# Substitutions in a minibinder against an alphaproteobacterial response regulator

The target is a response regulator from Alphaproteobacteria, possibly a single domain of it.

Target sequence: MARVLVVEDEFVIALNASMLLEDEGMLVDTAYDGAEALEMIVSNPPSLIVTDYMMPVMDGLELITALRRQGWRGPIILATAISEDRLPSNYKGGHDAYISKPYMAGDFVSLVKELLARAGQ

Starting minibinder: MLSRSERREEVLRLGEELAEANREKYAGLPNSPRARRMALYALVFVREAKENGAPQTRRGFDRFVAQLE

This is the structural model for those sequences.
Amino acid sequence: MARVLVVEDEFVIALNASMLLEDEGMLVDTAYDGAEALEMIVSNPPSLIVTDYMMPVMDGLELITALRRQGWRGPIILATAISEDRLPSNYKGGHDAYISKPYMAGDFVSLVKELLARAGQ
Amino acid sequence: MLSRSERREEVLRLGEELAEANREKYAGLPNSPRARRMALYALVFVREAKENGAPQTRRGFDRFVAQLE
Repeated sequence: MARVLVVEDEFVIALNASMLLEDEGMLVDTAYDGAEALEMIVSNPPSLIVTDYMMPVMDGLELITALRRQGWRGPIILATAISEDRLPSNYKGGHDAYISKPYMAGDFVSLVKELLARAGQ
Repeated sequence: MLSRSERREEVLRLGEELAEANREKYAGLPNSPRARRMALYALVFVREAKENGAPQTRRGFDRFVAQLE
């Protein structure tokens, strides 16, 4: 059974994401900033990460960068209202997929399933 | 005091106001009746948690919902 970590500082958005994935039979953990997420990932690596960009303490791009630097190789979805072409120029890319917020439930679920399938989950 | 059903309707009404006030952020939330209802409850839950200095947890949300349904 795939375990997904949803990293999102807005409770309502995190809840909706987790409910969508749980309805598909996934186990879902939630972190509310990048520092909390990093701690959880180290102690119990998930099958896939969905992260927002704009979060307090440690933002999603900092999280992705830290994970790749530490050698974590699982799929990462960047889910943000910020257009992909407007991400900071110093971000080196480390996400495997991007989805614009707000997203359609079907698009979100399909993307998660696609990436899990690619990773052998 | 309001009945369970009256509380539910008041929470849904406030949830709609909160969703409207934050339309850009929440425009893509699920449209199914149950999923939309849960999103509206969550908006009110979050507002009340902030007002009371309470943590925003899944367990707290589940208890909030149990009082309405």

Every structure and outcome here is computed, so a prediction, not an assay, decides each comparison.

## Step 1: G28L and L43V

The G28L/L43V variant is predicted to bind worse than the starting design, which remains the running best. In a binder loop, Leu28 rests against the target's Pro102, which glycine only grazed. On binder helix 3, Val43 keeps leucine's contact with target Val12. Elsewhere, binder Tyr26 loses target Ile13 and binder Leu29 loses target Asn16, which may outweigh the new packing.

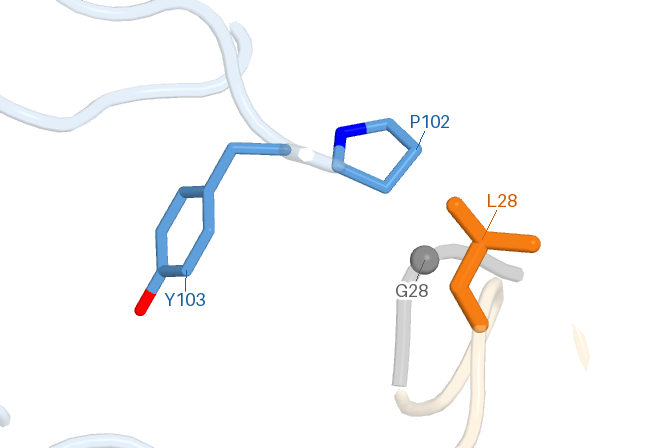
G28L near target Pro102 and Tyr103, with the old side chain gray, the new one orange and target residues blue. These views use one predicted model apiece and draw its polar contacts as dashes; a bond that most other predictions lack is treated as absent in the text.

## Step 2: K25I and R34K

K25I with R34K is predicted to destabilize the complex greatly and is dropped. Lys25, on binder helix 2, forms a salt bridge with target Glu10, which uncharged isoleucine cannot supply. On helix 3, Lys34 gains a bridge to target Asp23, but several packing contacts disappear, including that of binder Phe61 with target Phe11. One salt bridge may be a poor replacement for another.

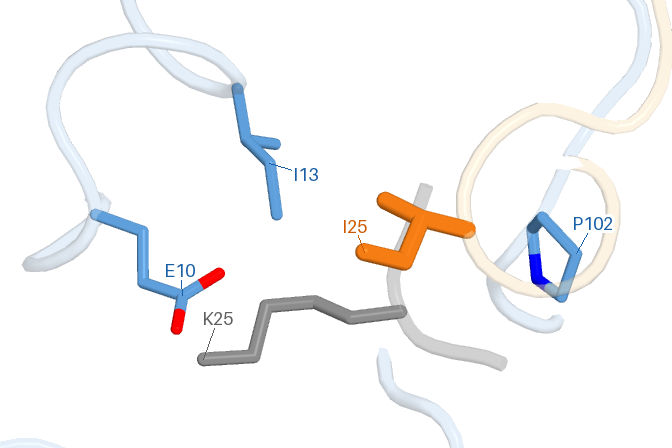
K25I beside target Glu10, Ile13 and Pro102.

## Step 3: G28I and V46F

Variant G28I/V46F shows a large loss in predicted affinity and is set aside. Binder Ile28 lies against target Tyr103, and Phe46 on helix 3 extends valine's contact with target Phe11 to Val12. However, the binder's Leu29 and Pro30 leave target Asn16, and its Phe61 exchanges target Phe11 for Met19. The added bulk may shift the binder out of its fit.

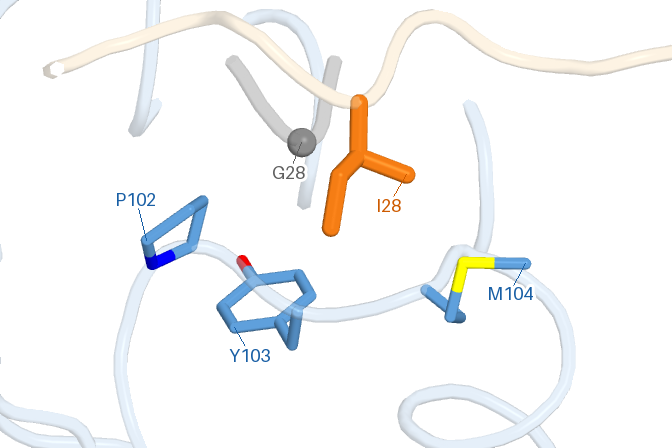
G28I with target Pro102, Tyr103 and Met104.

## Step 4: L29F and F45P

With L29F and F45P, modelled binding is much worse, so neither is kept. In the running best, loop residue Leu29 touches target Asn16, and Phe45 on helix 3 meets target Phe11. The variant has no reliable predicted placement. Proline removes an aromatic ring and tends to disrupt helices, making it a plausible cause, though L29F may contribute.

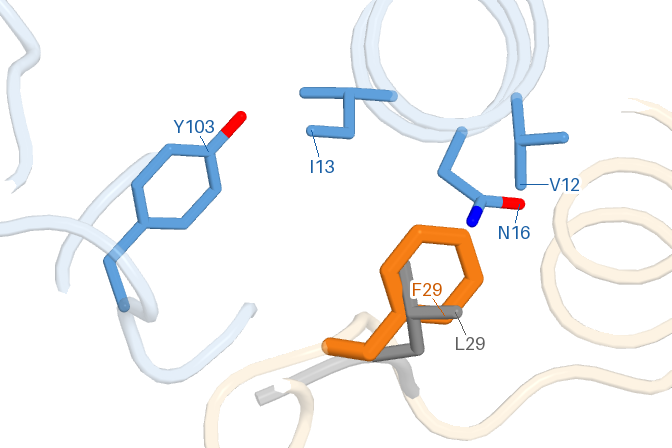
L29F near target Val12, Ile13, Asn16 and Tyr103, with the variant overlaid on the earlier design's pose.

## Step 5: K25E and F61Y

The computed outcome of K25E with F61Y is a far less stable complex, and the running best stands. Binder Glu25 puts a negative charge near target Glu10, probably turning attraction into repulsion. On binder helix 4, Tyr61 retains phenylalanine's contacts with target Phe11 and Leu15. Charge reversal is the more obvious explanation, but the added hydroxyl could also be costly on this nonpolar surface.

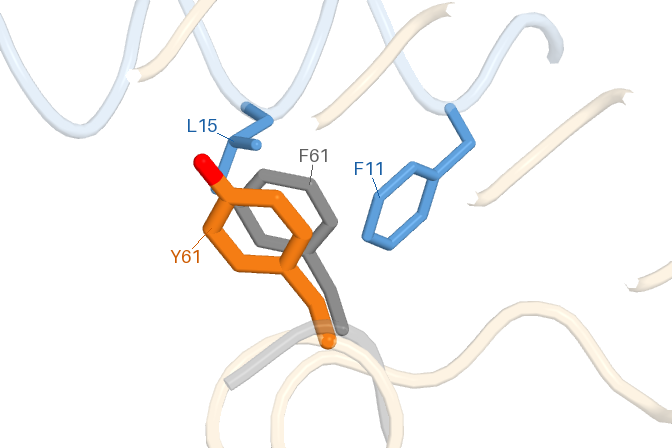
F61Y against target Phe11 and Leu15.

## Step 6: A39Y and L43I

The A39Y/L43I variant loses predicted affinity and is discarded. On binder helix 3, Ala39 only brushes target Val12, whereas tyrosine presses against both Val12 and Asn16. Ile43 keeps leucine's contact with Val12. As in step 1, binder Tyr26 loses target Ile13 and binder Leu29 loses Asn16, so a local gain again comes with losses elsewhere.

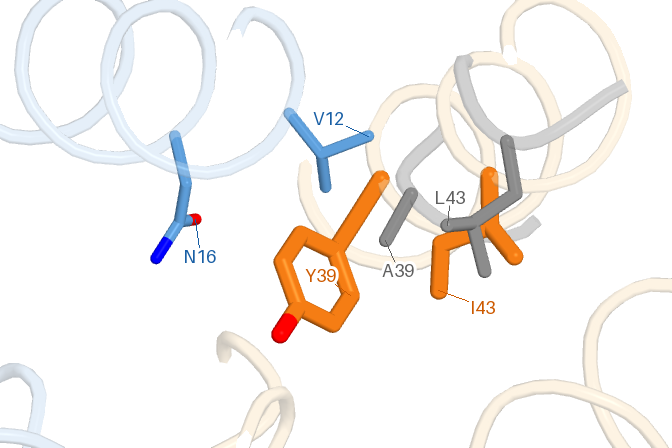
A39Y and L43I beside target Val12 and Asn16.

## Step 7: R34H and F45I

For R34H with F45I, the interface is predicted to bind much worse, and both are left behind. The model cannot place this variant with confidence. Binder Arg34 only skims target Met19, while binder Phe45 sits against target Phe11. Isoleucine is also hydrophobic, but its branched shape may be a poor stand-in for a flat ring.

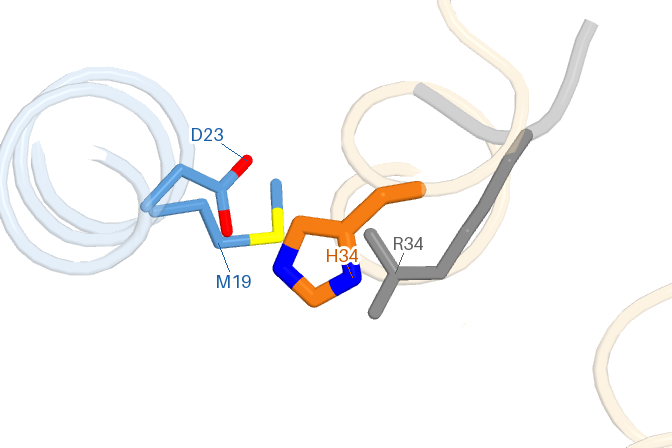
R34H near target Met19 and Asp23.

## Step 8: A42S and F61W

A42S with F61W strongly destabilizes the modelled complex and is not retained. Ala42 on binder helix 3 fits against target Val12, a contact that polar serine barely maintains. Binder Trp61 still reaches target Phe11 and Leu15, but binder Arg58 loses Leu15, and the loop at 29 and 30 leaves target Asn16. Both the hydroxyl and the larger ring could disturb a close nonpolar fit.

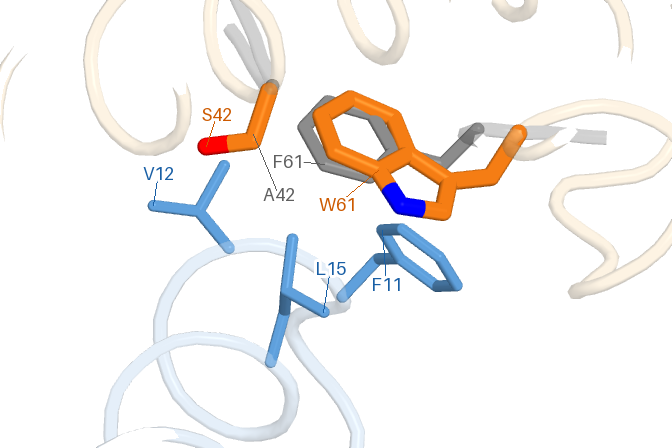
F61W and A42S with target Phe11, Val12 and Leu15.

## Step 9: A42L and Q56H

Variant A42L/Q56H suffers a large drop in computed affinity and is dropped. No dependable bound arrangement emerges. In the running best, Ala42 touches target Val12 and the loop residue Gln56 lies against target Phe11. Leucine may be too large for the space alanine occupies, although its effect cannot be separated from histidine's.

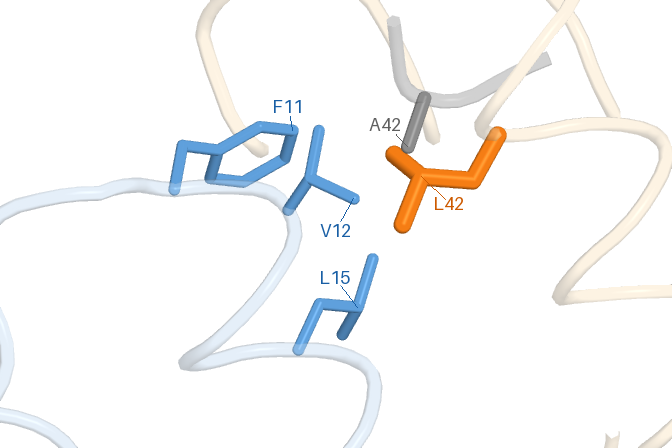
A42L facing target Phe11, Val12 and Leu15.

## Step 10: R34M and L43F

The R34M/L43F variant is expected to bind worse, leaving the running best unchanged. Binder Met34 has no lasting contact with the target. Binder Phe43 still meets target Val12, while binder Leu29 loses target Asn16. Valine, isoleucine and phenylalanine at 43 all preserve the Val12 contact, so that contact alone does not explain their variants' outcomes.

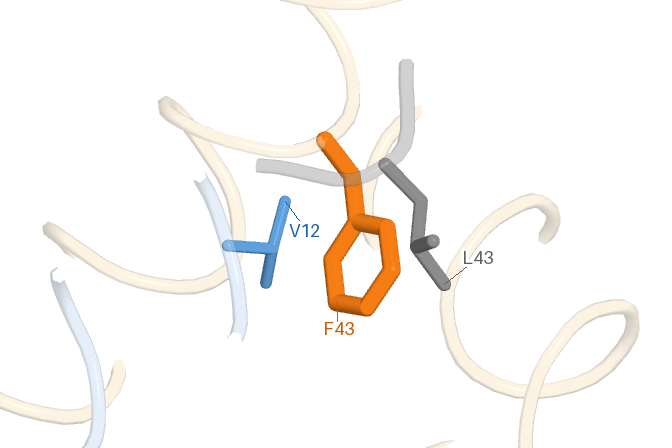
L43F against target Val12.

## Step 11: A39G and F45S

Together, A39G and F45S are predicted to destabilize the complex severely, and neither is carried forward. The binder's position on the target becomes uncertain. Serine removes the ring that meets target Phe11, and glycine removes a methyl group near target Val12. Both also favor helices less than the residues they replace, so helix 3 itself may suffer.

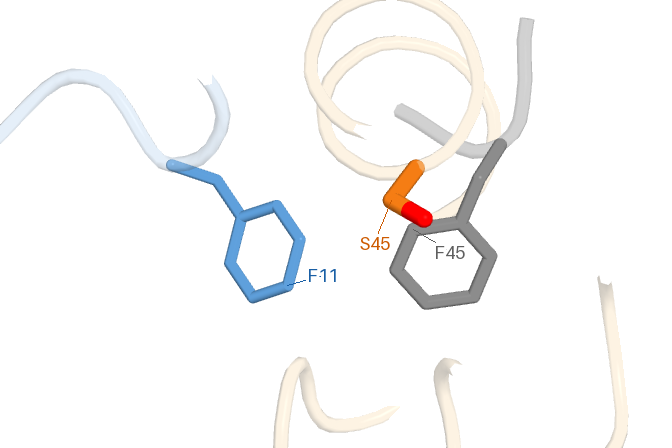
F45S near target Phe11, with the variant overlaid on the earlier design's pose.

## Step 12: A27L and L29Q

Variant A27L/L29Q shows a loss in predicted affinity and is set aside. Leu27, on binder helix 2, makes only glancing contact with target Asn16 and Pro102. Binder Gln29 trades leucine's contact with Asn16 for packing on target Met104 and a hydrogen bond between its backbone and that of target Ala105. Binder Pro30 also leaves Asn16, suggesting that the loop settles in a less favorable place.

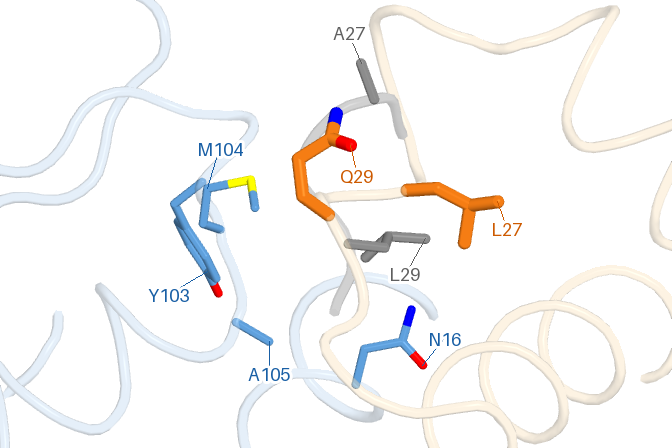
L29Q and A27L with target Asn16, Tyr103, Met104 and Ala105, the old binder overlaid on the new pose.

## Step 13: F45Y and T57I

With F45Y and T57I, predicted binding is far worse, and the running best holds. Again the model finds no convincing placement. Binder Thr57, in a loop, only grazes target Phe11, and tyrosine merely adds a hydroxyl to binder Phe45. Proline, isoleucine, serine and tyrosine at 45 all give this result, which points to a need for phenylalanine, though each comes with a second substitution.

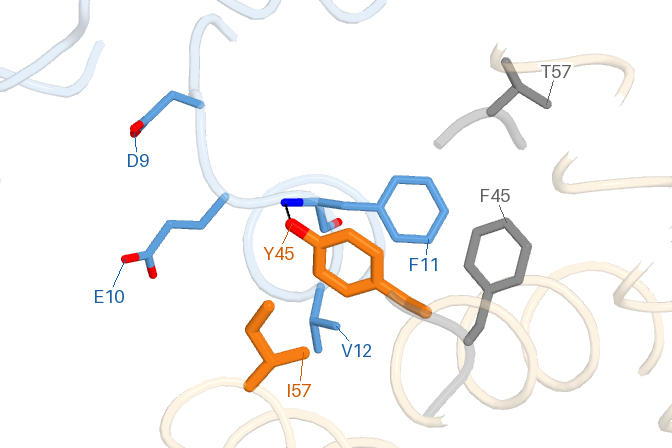
F45Y and T57I near target Asp9, Glu10, Phe11 and Val12.

## Step 14: E24G and F61L

The outcome of E24G with F61L is a much less stable predicted complex, so both are discarded. On binder helix 2, glycine remains as marginal to target Pro102 as glutamate was, and binder Leu61 still touches target Phe11 and Leu15. However, binder Lys25 loses its bridge to target Glu10, and Leu29 and Pro30 lose target Asn16. Glycine may loosen the helix next to that lysine, or the smaller leucine may reseat the binder.

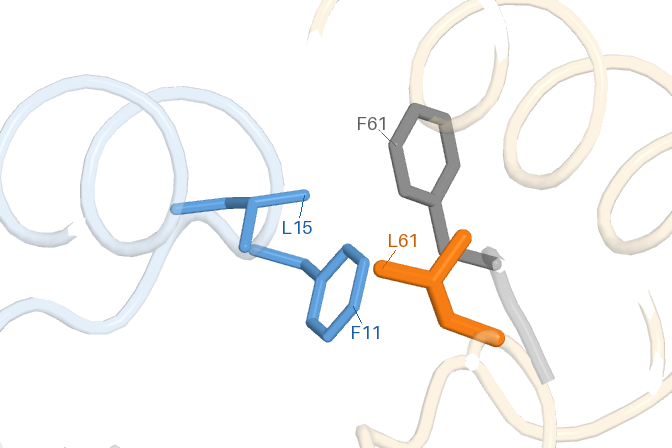
F61L against target Phe11 and Leu15.

## Step 15: N22D and P30D

Variant N22D/P30D gains predicted affinity and becomes the running best. Binder loop position 22 makes no steady contact with the target before or after. Asp30 gives up proline's packing on target Asn16 and Leu20, and binder Tyr26 loses target Ile13. The contacts do not explain the gain, and neither substitution can be credited alone.

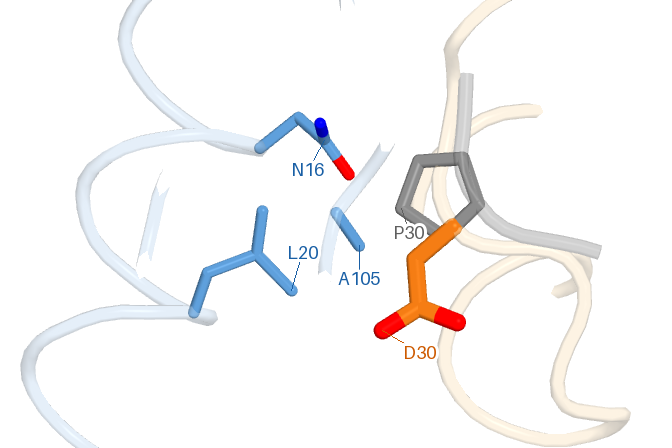
P30D near target Asn16, Leu20 and Ala105.

## Step 16: L2P and A39Q

Adding L2P and A39Q improves predicted binding, and this variant takes over as the running best, with Asp22 and Asp30 retained. Binder position 2 stays clear of the target. Binder Gln39 packs against target Val12 and hydrogen-bonds to target Asn16, while binder Ala42 gains contact with target Phe11.

Glutamine plausibly suits this spot because its methylene groups can cover a nonpolar residue while its amide pairs with a polar neighbor. Tyr39 in step 6 reached both residues without that hydrogen bond. An indirect contribution from L2P remains possible.

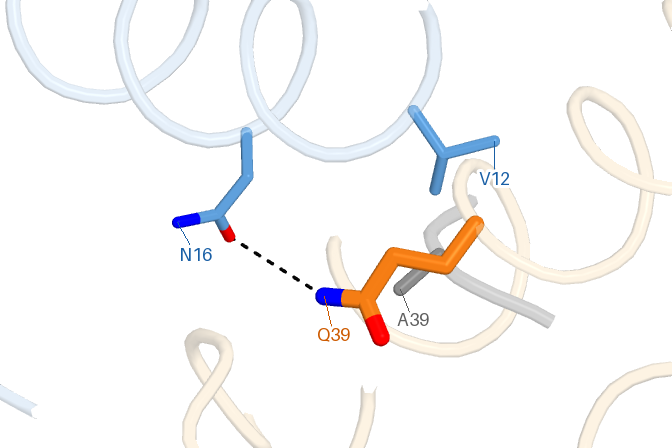
A39Q with target Val12 and Asn16.

## Step 17: D30M and A42P

D30M with A42P greatly destabilizes the computed complex, and neither is kept. In the current running best, Asp30 does engage the target, touching Leu20 and forming a backbone hydrogen bond to Asn16. Methionine keeps neither interaction. Binder Pro42 retains target Val12 but exchanges Phe11 for Leu15 and Met19, and binder Gln39 loses its hold on Val12 and Asn16. Proline probably distorts helix 3, which carries much of the interface.

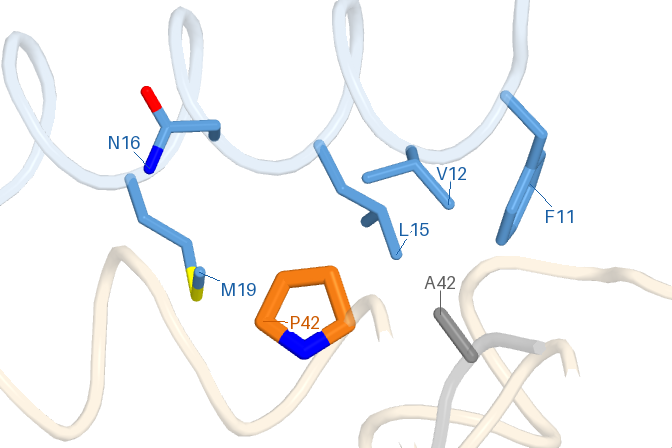
A42P among target Phe11, Val12, Leu15, Asn16 and Met19.

## Step 18: R58I and F61V

Variant R58I/F61V shows a large loss in predicted affinity and is dropped. Arg58, on binder helix 4, lies against target Leu15 and forms a salt bridge with target Glu22. Isoleucine loses both and touches target Phe11 instead. Binder Val61 keeps Phe11 but no longer reaches Leu15. The shorter side chains leave Leu15 and Glu22 without these partners, a likely reason for the loss.

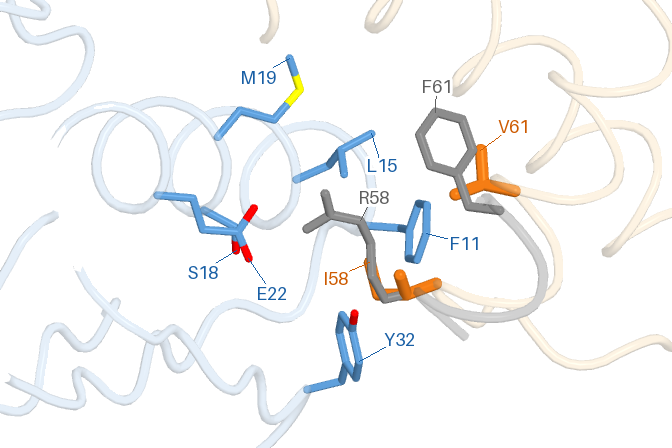
R58I and F61V with target Phe11, Leu15, Ser18, Met19, Glu22 and Tyr32.

## What this target wants from a binder

The overall best design comes from step 16 and carries L2P, N22D, P30D and A39Q. It is predicted to bind far better than the starting design, with a confidently modelled interface.

Final minibinder: MPSRSERREEVLRLGEELAEADREKYAGLDNSPRARRMQLYALVFVREAKENGAPQTRRGFDRFVAQLE

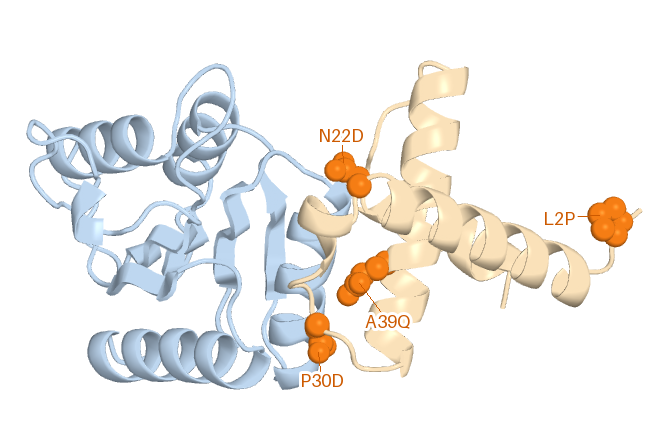
The final complex, with the target pale blue, the binder pale orange and side chains that differ from the start as orange spheres.

The predictions favor close, largely nonpolar coverage of the target's Phe11, Val12, Leu15 and Met19. The binder's Phe45, Val46, Gln56 and Phe61 surround Phe11, with Phe61 also reaching Leu15. Tyr26 and Leu43 cover Val12, the small Ala42 fits against both Phe11 and Val12, and Met38 meets Met19.

Around this patch, the predictions favor complementary polar groups. Binder Lys25, Arg34 and Arg58 form salt bridges with target Glu10, Asp23 and Glu22, respectively. Target Asn16 is held by Leu29, the backbone of Asp30 and the amide of Gln39, which also packs on Val12.

The predictions disfavor replacing Phe45 or Phe61, even with another aromatic residue, putting anything larger or more polar at 42, introducing proline into helix 3, and removing the positive charge at 25 or 58. Extra hydrophobic bulk at 28, 43 or 46 brings no predicted benefit in the variants tried. Because all substitutions come in pairs, these preferences are inferences, best supported where several variants at one position agree.